An arginine on a helix of the bacterial HopJ type III effector protein marks the site addressed here, which also takes in a neighbouring helix and nearby loops. The binder is a nanobody, numbered sequentially rather than by antibody convention. Every structure is modelled, and every effect on binding comes from calculation, not experiment.

Target sequence: MAQSLLAQLKDGSAKFADVLAFIEARYQHTPTAFQNGTQLNAATENQGSAKVFSFAKIEGLNAENTLSLFAEHYASVLATPEATDHQNIRQFMQNGWDGIKFEGDALTAR

Starting nanobody: QVQLVESGGGLVQVGGSLRLSCVVSGSVSNIYVVGWYRQAPGKRREMVADILGSGLIFYAGSVKGRFTISRDNAKKTSYLQMNNVKPEDTGVYYCRLLSREEYWGQGTQVTVSS

Predicted starting complex, target first:
Amino acid sequence: MAQSLLAQLKDGSAKFADVLAFIEARYQHTPTAFQNGTQLNAATENQGSAKVFSFAKIEGLNAENTLSLFAEHYASVLATPEATDHQNIRQFMQNGWDGIKFEGDALTAR
Amino acid sequence: QVQLVESGGGLVQVGGSLRLSCVVSGSVSNIYVVGWYRQAPGKRREMVADILGSGLIFYAGSVKGRFTISRDNAKKTSYLQMNNVKPEDTGVYYCRLLSREEYWGQGTQVTVSS
Repeated sequence: MAQSLLAQLKDGSAKFADVLAFIEARYQHTPTAFQNGTQLNAATENQGSAKVFSFAKIEGLNAENTLSLFAEHYASVLATPEATDHQNIRQFMQNGWDGIKFEGDALTAR
Repeated sequence: QVQLVESGGGLVQVGGSLRLSCVVSGSVSNIYVVGWYRQAPGKRREMVADILGSGLIFYAGSVKGRFTISRDNAKKTSYLQMNNVKPEDTGVYYCRLLSREEYWGQGTQVTVSS
């Protein structure tokens, strides 16, 4: 399932909006609070990141493949190591899965 | 009111071809996904192919290389071209449209015979 998406991210065909559409095609999203390292995300915040991390957890993706789901945003973070934007990406780069804690299930199968 | 109507189903011989169509009536904005699903007797409905809003396409592994999804936005129609069909392709085929709401067609039967 995720292999086709990851391949299209690797060759540059897929963008972040495509990742979100892919996930929503397969899962119902419930806004859910989560912690990611020092980044605290309310259920009203950063729900694109909630979808990505929840999907990646369900699919059993390692940290590197999970980061690739952020597509052009991950590339932007790599190009700007001193910036402070995209904290959910930067925190996950630092802490990996150990830093992730969800308040509930953000995604349920359709 | 939005409705999806599938057509083109029927009996097809193993190795043969069939083209399914899905016409959308009514107005839908901000379409995220146009897709085809199928359900064999006693099985869960499964994804066959998706077109995302961007035009990016995904296939189930069991149909990749044999089936082709396409769309004609002017006709508000999506197509599933089924080539080199196998007995495992037998089932009811549903078109699906995902926007803010999820819409399904009523389904069209495809039966692959030897």

The arginine is the target's Arg26, and it forms a salt bridge with Asp50 in the binder's CDR2 loop. That loop also reaches the target's Gln8, Asp18 and Phe22, while CDR1 and CDR3 meet its Ala25. Each variant is made from the best design so far and compared with it.

## Ser54 to Lys

What happens when Ser54 in CDR2 becomes Lys? Predicted affinity decreases sharply, and the mutation is dropped. Ser54 hydrogen-bonds to the target's Asp18, and a positive charge might seem a natural partner for that acid. Yet the variant cannot be placed reliably on the target. Perhaps the spot suits a short hydroxyl and cannot accommodate a long side chain.

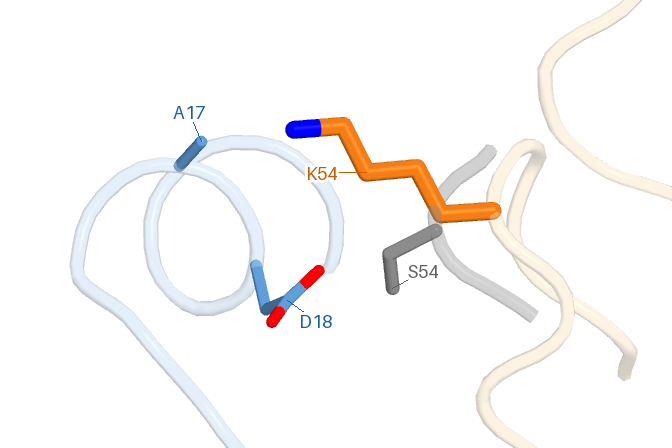
Ser54 to Lys beside the target's Ala17 and Asp18, with the old side chain gray, the new one orange and target residues blue. Dashes in these pictures mark polar contacts in a single prediction; the text counts only contacts that most of the models share.

## Phe58 to Tyr, Glu102 to Lys

How does the binder fare with Phe58 to Tyr in CDR2 and Glu102 to Lys in CDR3? The pair is predicted to be severely damaging and is discarded. Phe58 nestles against the target's Ser4, Leu5, Gln8 and Phe22, while Glu102 grazes its Arg110. No trustworthy pose emerges for the variant. The added hydroxyl could crowd the ring's niche, or the lysine could repel Arg110.

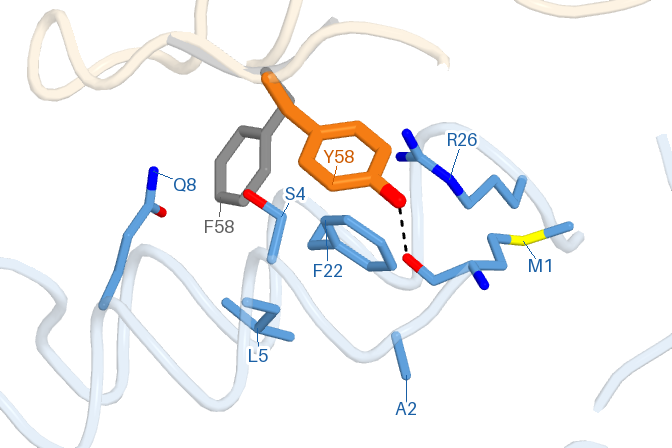
Phe58 to Tyr among target residues including Ser4, Leu5, Gln8 and Phe22.

## Leu56 to Gln, Arg96 to Val

What follows from Leu56 to Gln in CDR2 with Arg96 to Val in CDR3? The variant is a far poorer predicted binder, so the starting design stays. Leu56 lies against the target's Gln8, Ser13, Ala14 and Asp18, and Arg96 hydrogen-bonds to the backbone of its Ala25. The new pose is uncertain, but glutamine is less suited to nonpolar packing and a valine side chain cannot donate that bond. Either could matter.

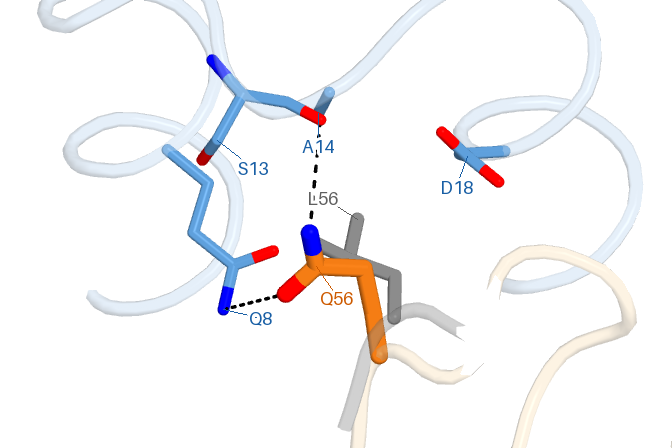
Leu56 to Gln with the target's Gln8, Ser13, Ala14 and Asp18.

## Ile57 to Ser, Leu98 to Glu

What do Ile57 to Ser in CDR2 and Leu98 to Glu in CDR3 do together? They are computed to be unfavorable and are not kept. Leu98 only skims the target's Glu24, Ala25 and Arg110, whereas Glu98 makes a salt bridge with Arg110. Meanwhile, position 57 loses its backbone hydrogen bond to the target's Gln8. A new salt bridge evidently does not guarantee a net gain.

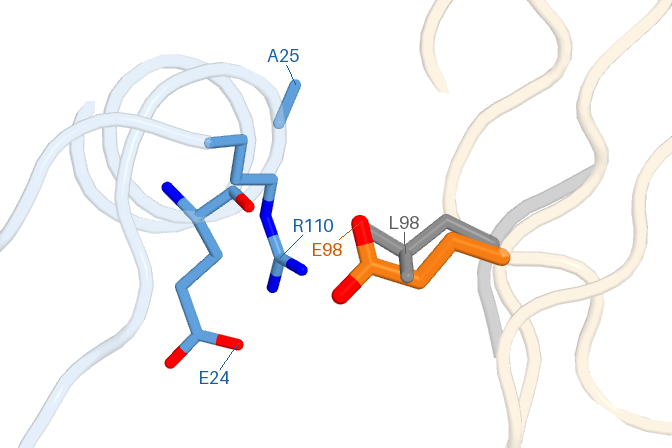
Leu98 to Glu near the target's Glu24, Ala25 and Arg110.

## Val28 to Ile, Glu101 to Arg

Does anything change with Val28 to Ile in CDR1 and Glu101 to Arg in CDR3? The pair is predicted to be harmless but no help, and is left behind. Neither position holds a steady contact with the target before or after, which may be why even a charge reversal passes unnoticed.

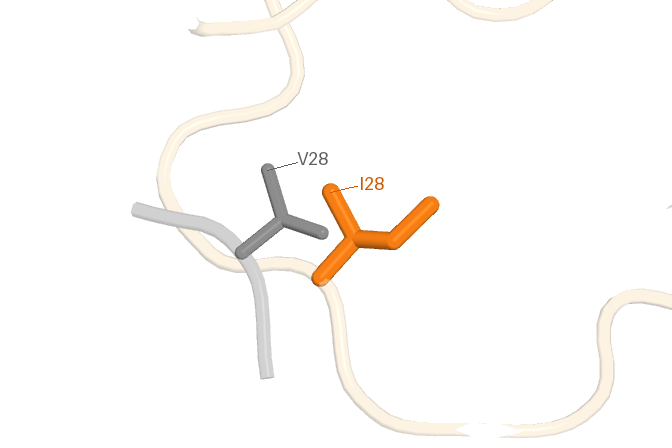
Val28 to Ile, with no target residue close enough to draw.

## Leu52 to Phe, Glu101 to Lys

And Leu52 to Phe in CDR2, combined with Glu101 to Lys? Predicted affinity decreases steeply, and both are set aside. Leu52 rests on the target's Asp18 and Ala21, and the variant finds no dependable pose. Since position 101 makes no steady contact and has just tolerated a positive charge, the likelier culprit is the ring, which may be too bulky here.

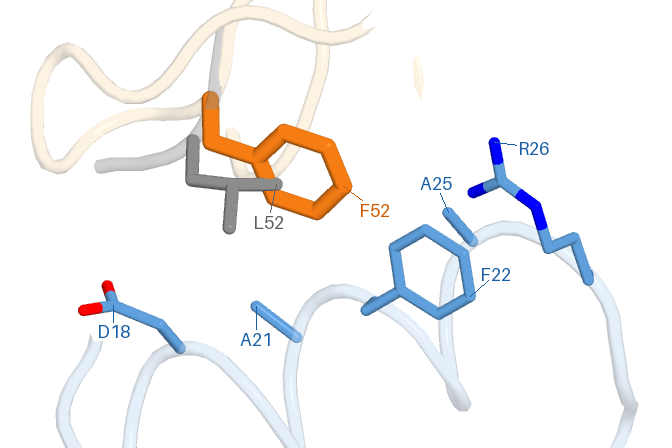
Leu52 to Phe with the target's Asp18, Ala21, Phe22, Ala25 and Arg26.

## Ser54 to Pro

What about Ser54 to Pro? This mutation is computed to be strongly unfavorable, so serine stays. Proline has no hydroxyl to offer the target's Asp18 and also constrains the backbone, and the model settles on no convincing complex. Together with the lysine result, this suggests that the position needs serine's small hydrogen-bonding side chain.

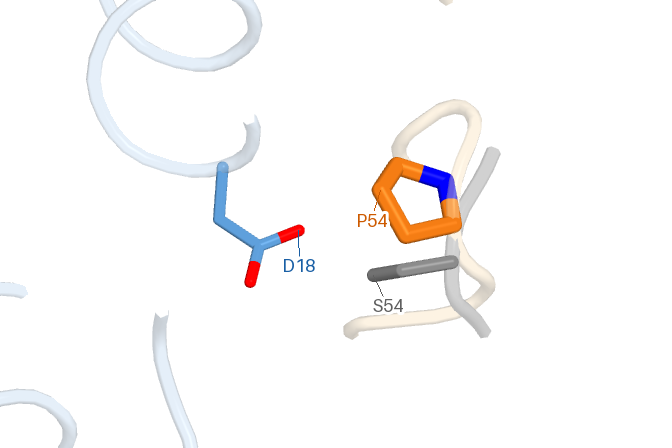
Ser54 to Pro next to the target's Asp18.

## Asn30 to Ser

What is the effect of Asn30 to Ser in CDR1? It is predicted to be advantageous, and this variant becomes the best design so far. Neither residue touches the target consistently, so contacts do not explain the gain. An effect on the loop's shape is possible.

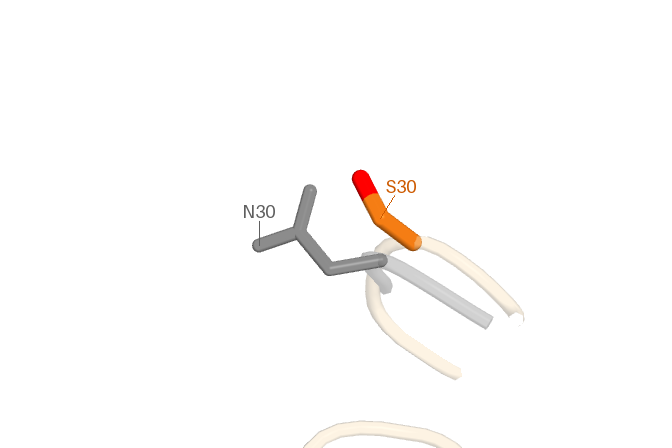
Asn30 to Ser, with no target residue within drawing range.

## Ile57 to Val, Arg100 to Gly

How do Ile57 to Val and, in CDR3, Arg100 to Gly compare? Predicted affinity increases, and both mutations are carried forward. Val57 preserves the backbone hydrogen bond to the target's Gln8, although the binder's Leu56 stops leaning on that residue. Position 100 has no lasting contact in either form. The contacts show no reason for the gain, and neither mutation can claim it alone.

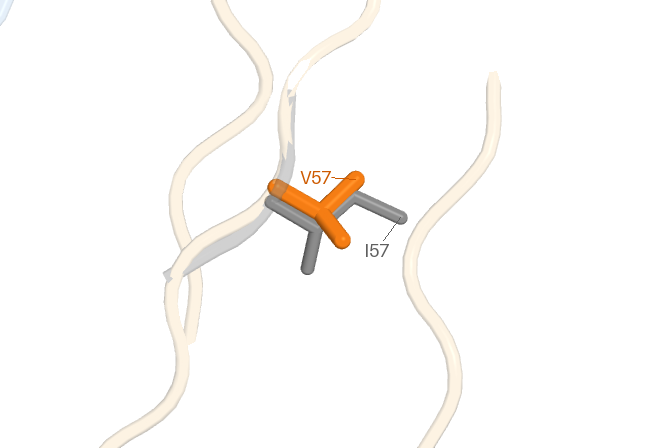
Ile57 to Val, with no target residue near enough to show.

## Asp50 to Glu, Leu98 to Tyr

What comes of Asp50 to Glu together with Leu98 to Tyr? The combination is predicted to be harmful and is not adopted. Glu50 keeps the salt bridge to the target's Arg26. Leu98 by now rests on the target's Ala25, and Tyr98 extends to Glu24 and Arg110, hydrogen-bonding to the latter. The binder's Met47 meets the target's Met1, and Leu56 regains the target's Gln8 while Phe58 loses it. The longer side chains may nudge the binder out of its preferred fit, despite the added contacts.

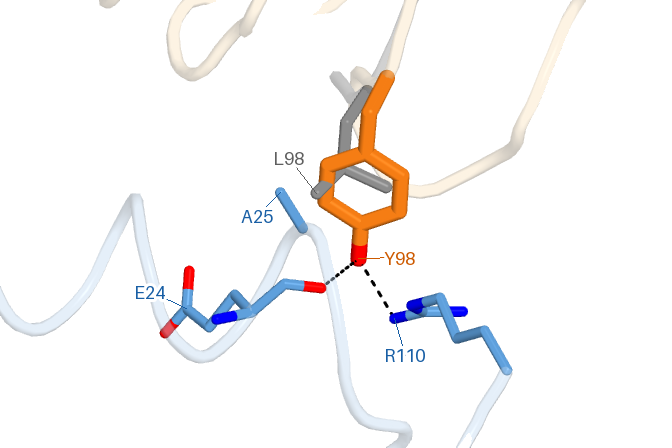
Leu98 to Tyr alongside the target's Glu24, Ala25 and Arg110.

## Val34 to Ile

Does Val34 to Ile in CDR1 make a difference? It is predicted to be tolerated, without benefit, so valine remains. This is a conservative swap at a position that has no steady contact with the target either way.

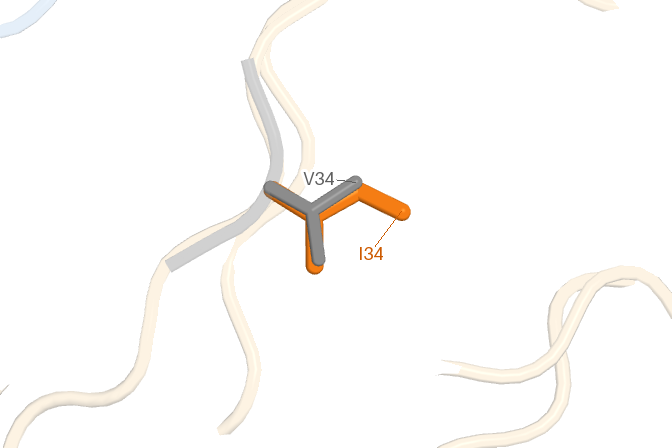
Val34 to Ile, with no target residue close enough to appear.

## Ile31 to Thr, Val57 to Lys

Where do Ile31 to Thr in CDR1 and Val57 to Lys lead? They give a better predicted binder, which takes over as the best design so far. Position 31 stays out of regular contact, and Lys57 makes the same backbone hydrogen bond to the target's Gln8 as valine. Both mutations replace a hydrophobic side chain with a polar one, which may suit exposure to water, but the contacts do not account for the improvement.

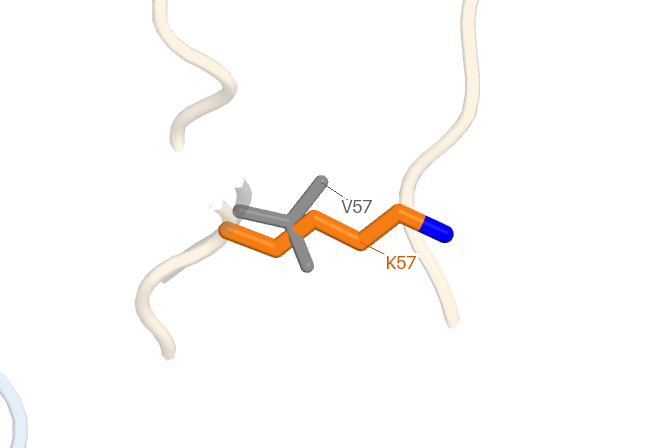
Val57 to Lys, with no target residue near enough to draw.

## Val33 to Ser, Asp50 to Arg

What if Val33 in CDR1 becomes Ser and Asp50 becomes Arg? The pair is computed to be highly unfavorable and is rejected. Val33 at this stage only brushes the target's Ala21 and Ala25, while Asp50 pairs with its Arg26. The variant has no reliable pose. Turning a salt bridge into a meeting of like charges is the probable cause, though the serine may contribute.

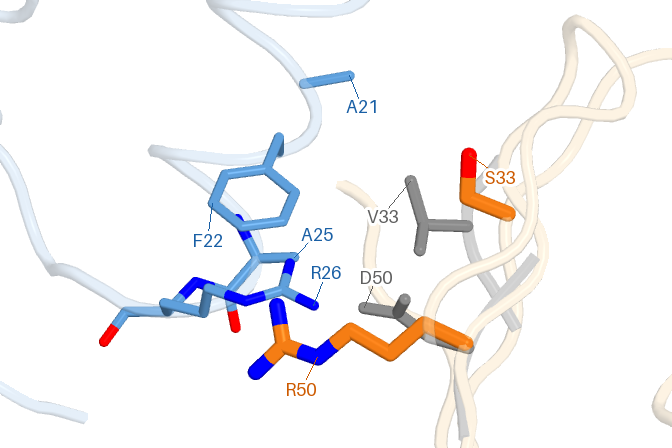
Asp50 to Arg and Val33 to Ser, laid onto the earlier design's pose, with the target's Ala21, Phe22, Ala25 and Arg26.

## Lys57 to Thr, Phe58 to Ser

How does CDR2 respond to Lys57 to Thr and Phe58 to Ser? A large decrease in predicted affinity follows, and neither is retained. Ser58 hydrogen-bonds to the target's Arg26 but gives up the ring's packing against Ser4, Leu5, Gln8 and Phe22. Thr57 loses the backbone bond to the target's Gln8, and Leu56 slips off its Ser13. One polar contact is probably a poor trade for so much fit.

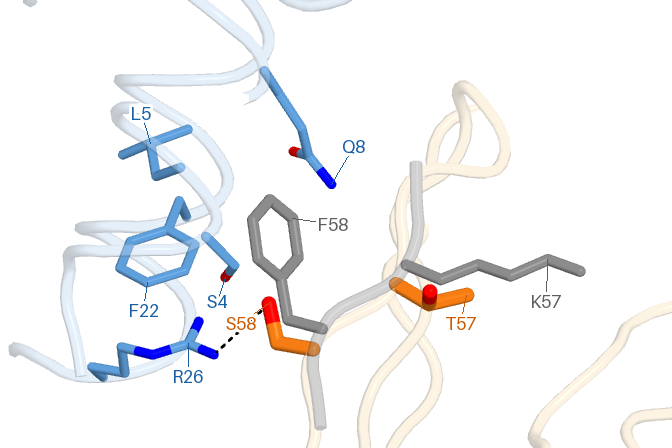
Phe58 to Ser and Lys57 to Thr with the target's Ser4, Leu5, Gln8, Phe22 and Arg26.

## Val33 to Ile, Tyr59 to Leu

What results from Val33 to Ile with Tyr59 to Leu in CDR2? Predicted affinity is essentially unchanged, and the best design so far stands. Ile33 sits more firmly on the target's Ala21 and Ala25, and Leu59 comes just within reach of its Met1. However, the binder's Leu98 loses its hold on Ala25, so the gains and the loss may cancel.

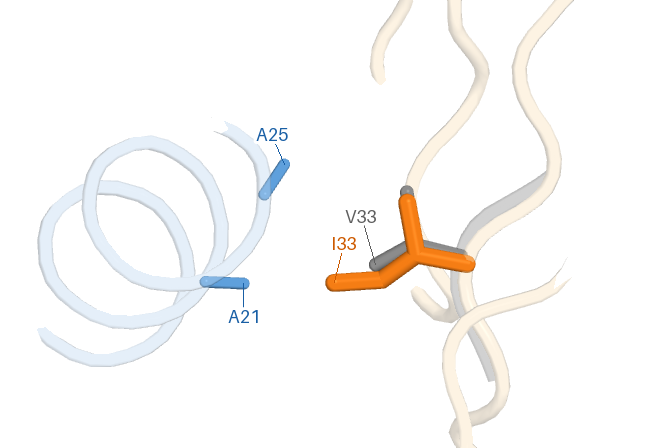
Val33 to Ile facing the target's Ala21 and Ala25.

## Lys57 to Gly, Arg96 to Leu

What do Lys57 to Gly and Arg96 to Leu bring? They are predicted to be very damaging and are not taken up. Gly57 retains the backbone bond to the target's Gln8, but Leu96 loses arginine's bond to the Ala25 backbone. Removing the like charge near the target's Arg110 does not compensate, even with a new salt bridge from the binder's Glu102 to that residue. Both variants lacking Arg96 fare badly, which suggests that it matters, although glycine could also loosen CDR2.

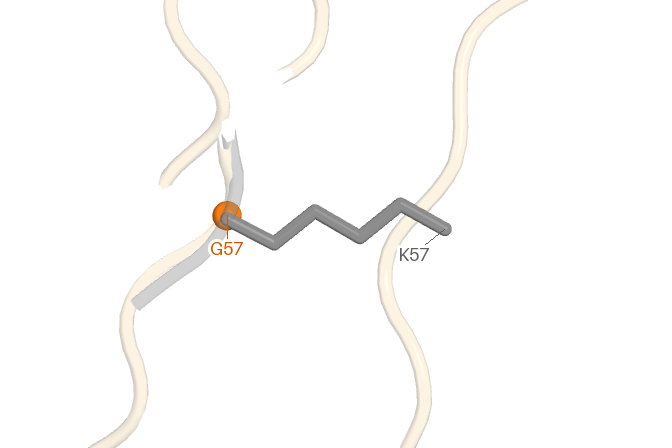
Lys57 to Gly, with no target residue close enough to show.

## What this target wants

The best design overall carries Asn30 to Ser, Ile31 to Thr, Ile57 to Lys and Arg100 to Gly. It is a far better predicted binder than the start, with a confidently modelled interface.

Final nanobody: QVQLVESGGGLVQVGGSLRLSCVVSGSVSSTYVVGWYRQAPGKRREMVADILGSGLKFYAGSVKGRFTISRDNAKKTSYLQMNNVKPEDTGVYYCRLLSGEEYWGQGTQVTVSS

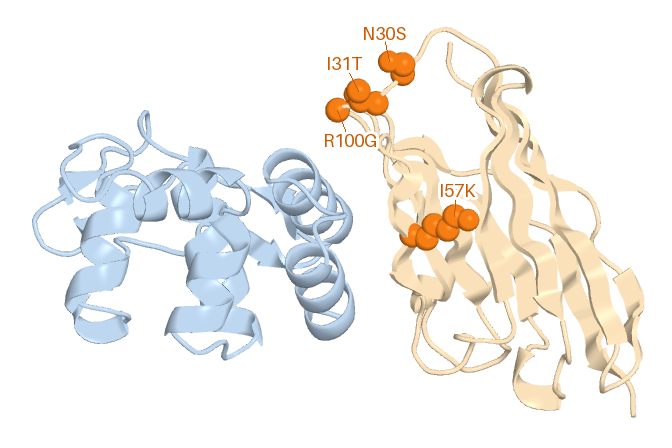
The final complex, with the target pale blue, the binder pale orange and side chains that differ from the start as orange spheres.

The predictions favor preserving the CDR2 face: a short acid at 50 for the target's Arg26, serine at 54 for its Asp18, leucines at 52 and 56 for the surface around Asp18, and phenylalanine at 58 against Leu5 and Phe22. Position 57 binds the target's Gln8 through its backbone, and the best design has lysine there. In CDR3, they favor Arg96 for the target's Ala25 backbone and Leu98 against its Ala25 and Arg110. The framework's Met47 adds packing against the target's Met1.

They disfavor lysine or proline at 54 and, on the evidence of paired mutations, a positive charge at 50, a ring at 52, serine or threonine at 57, and replacing Leu56, Phe58 or Arg96. New bonds to the target's Arg110 never accompany a predicted gain. The gains come instead with smaller or more polar side chains at positions that have no steady side-chain contact with the target.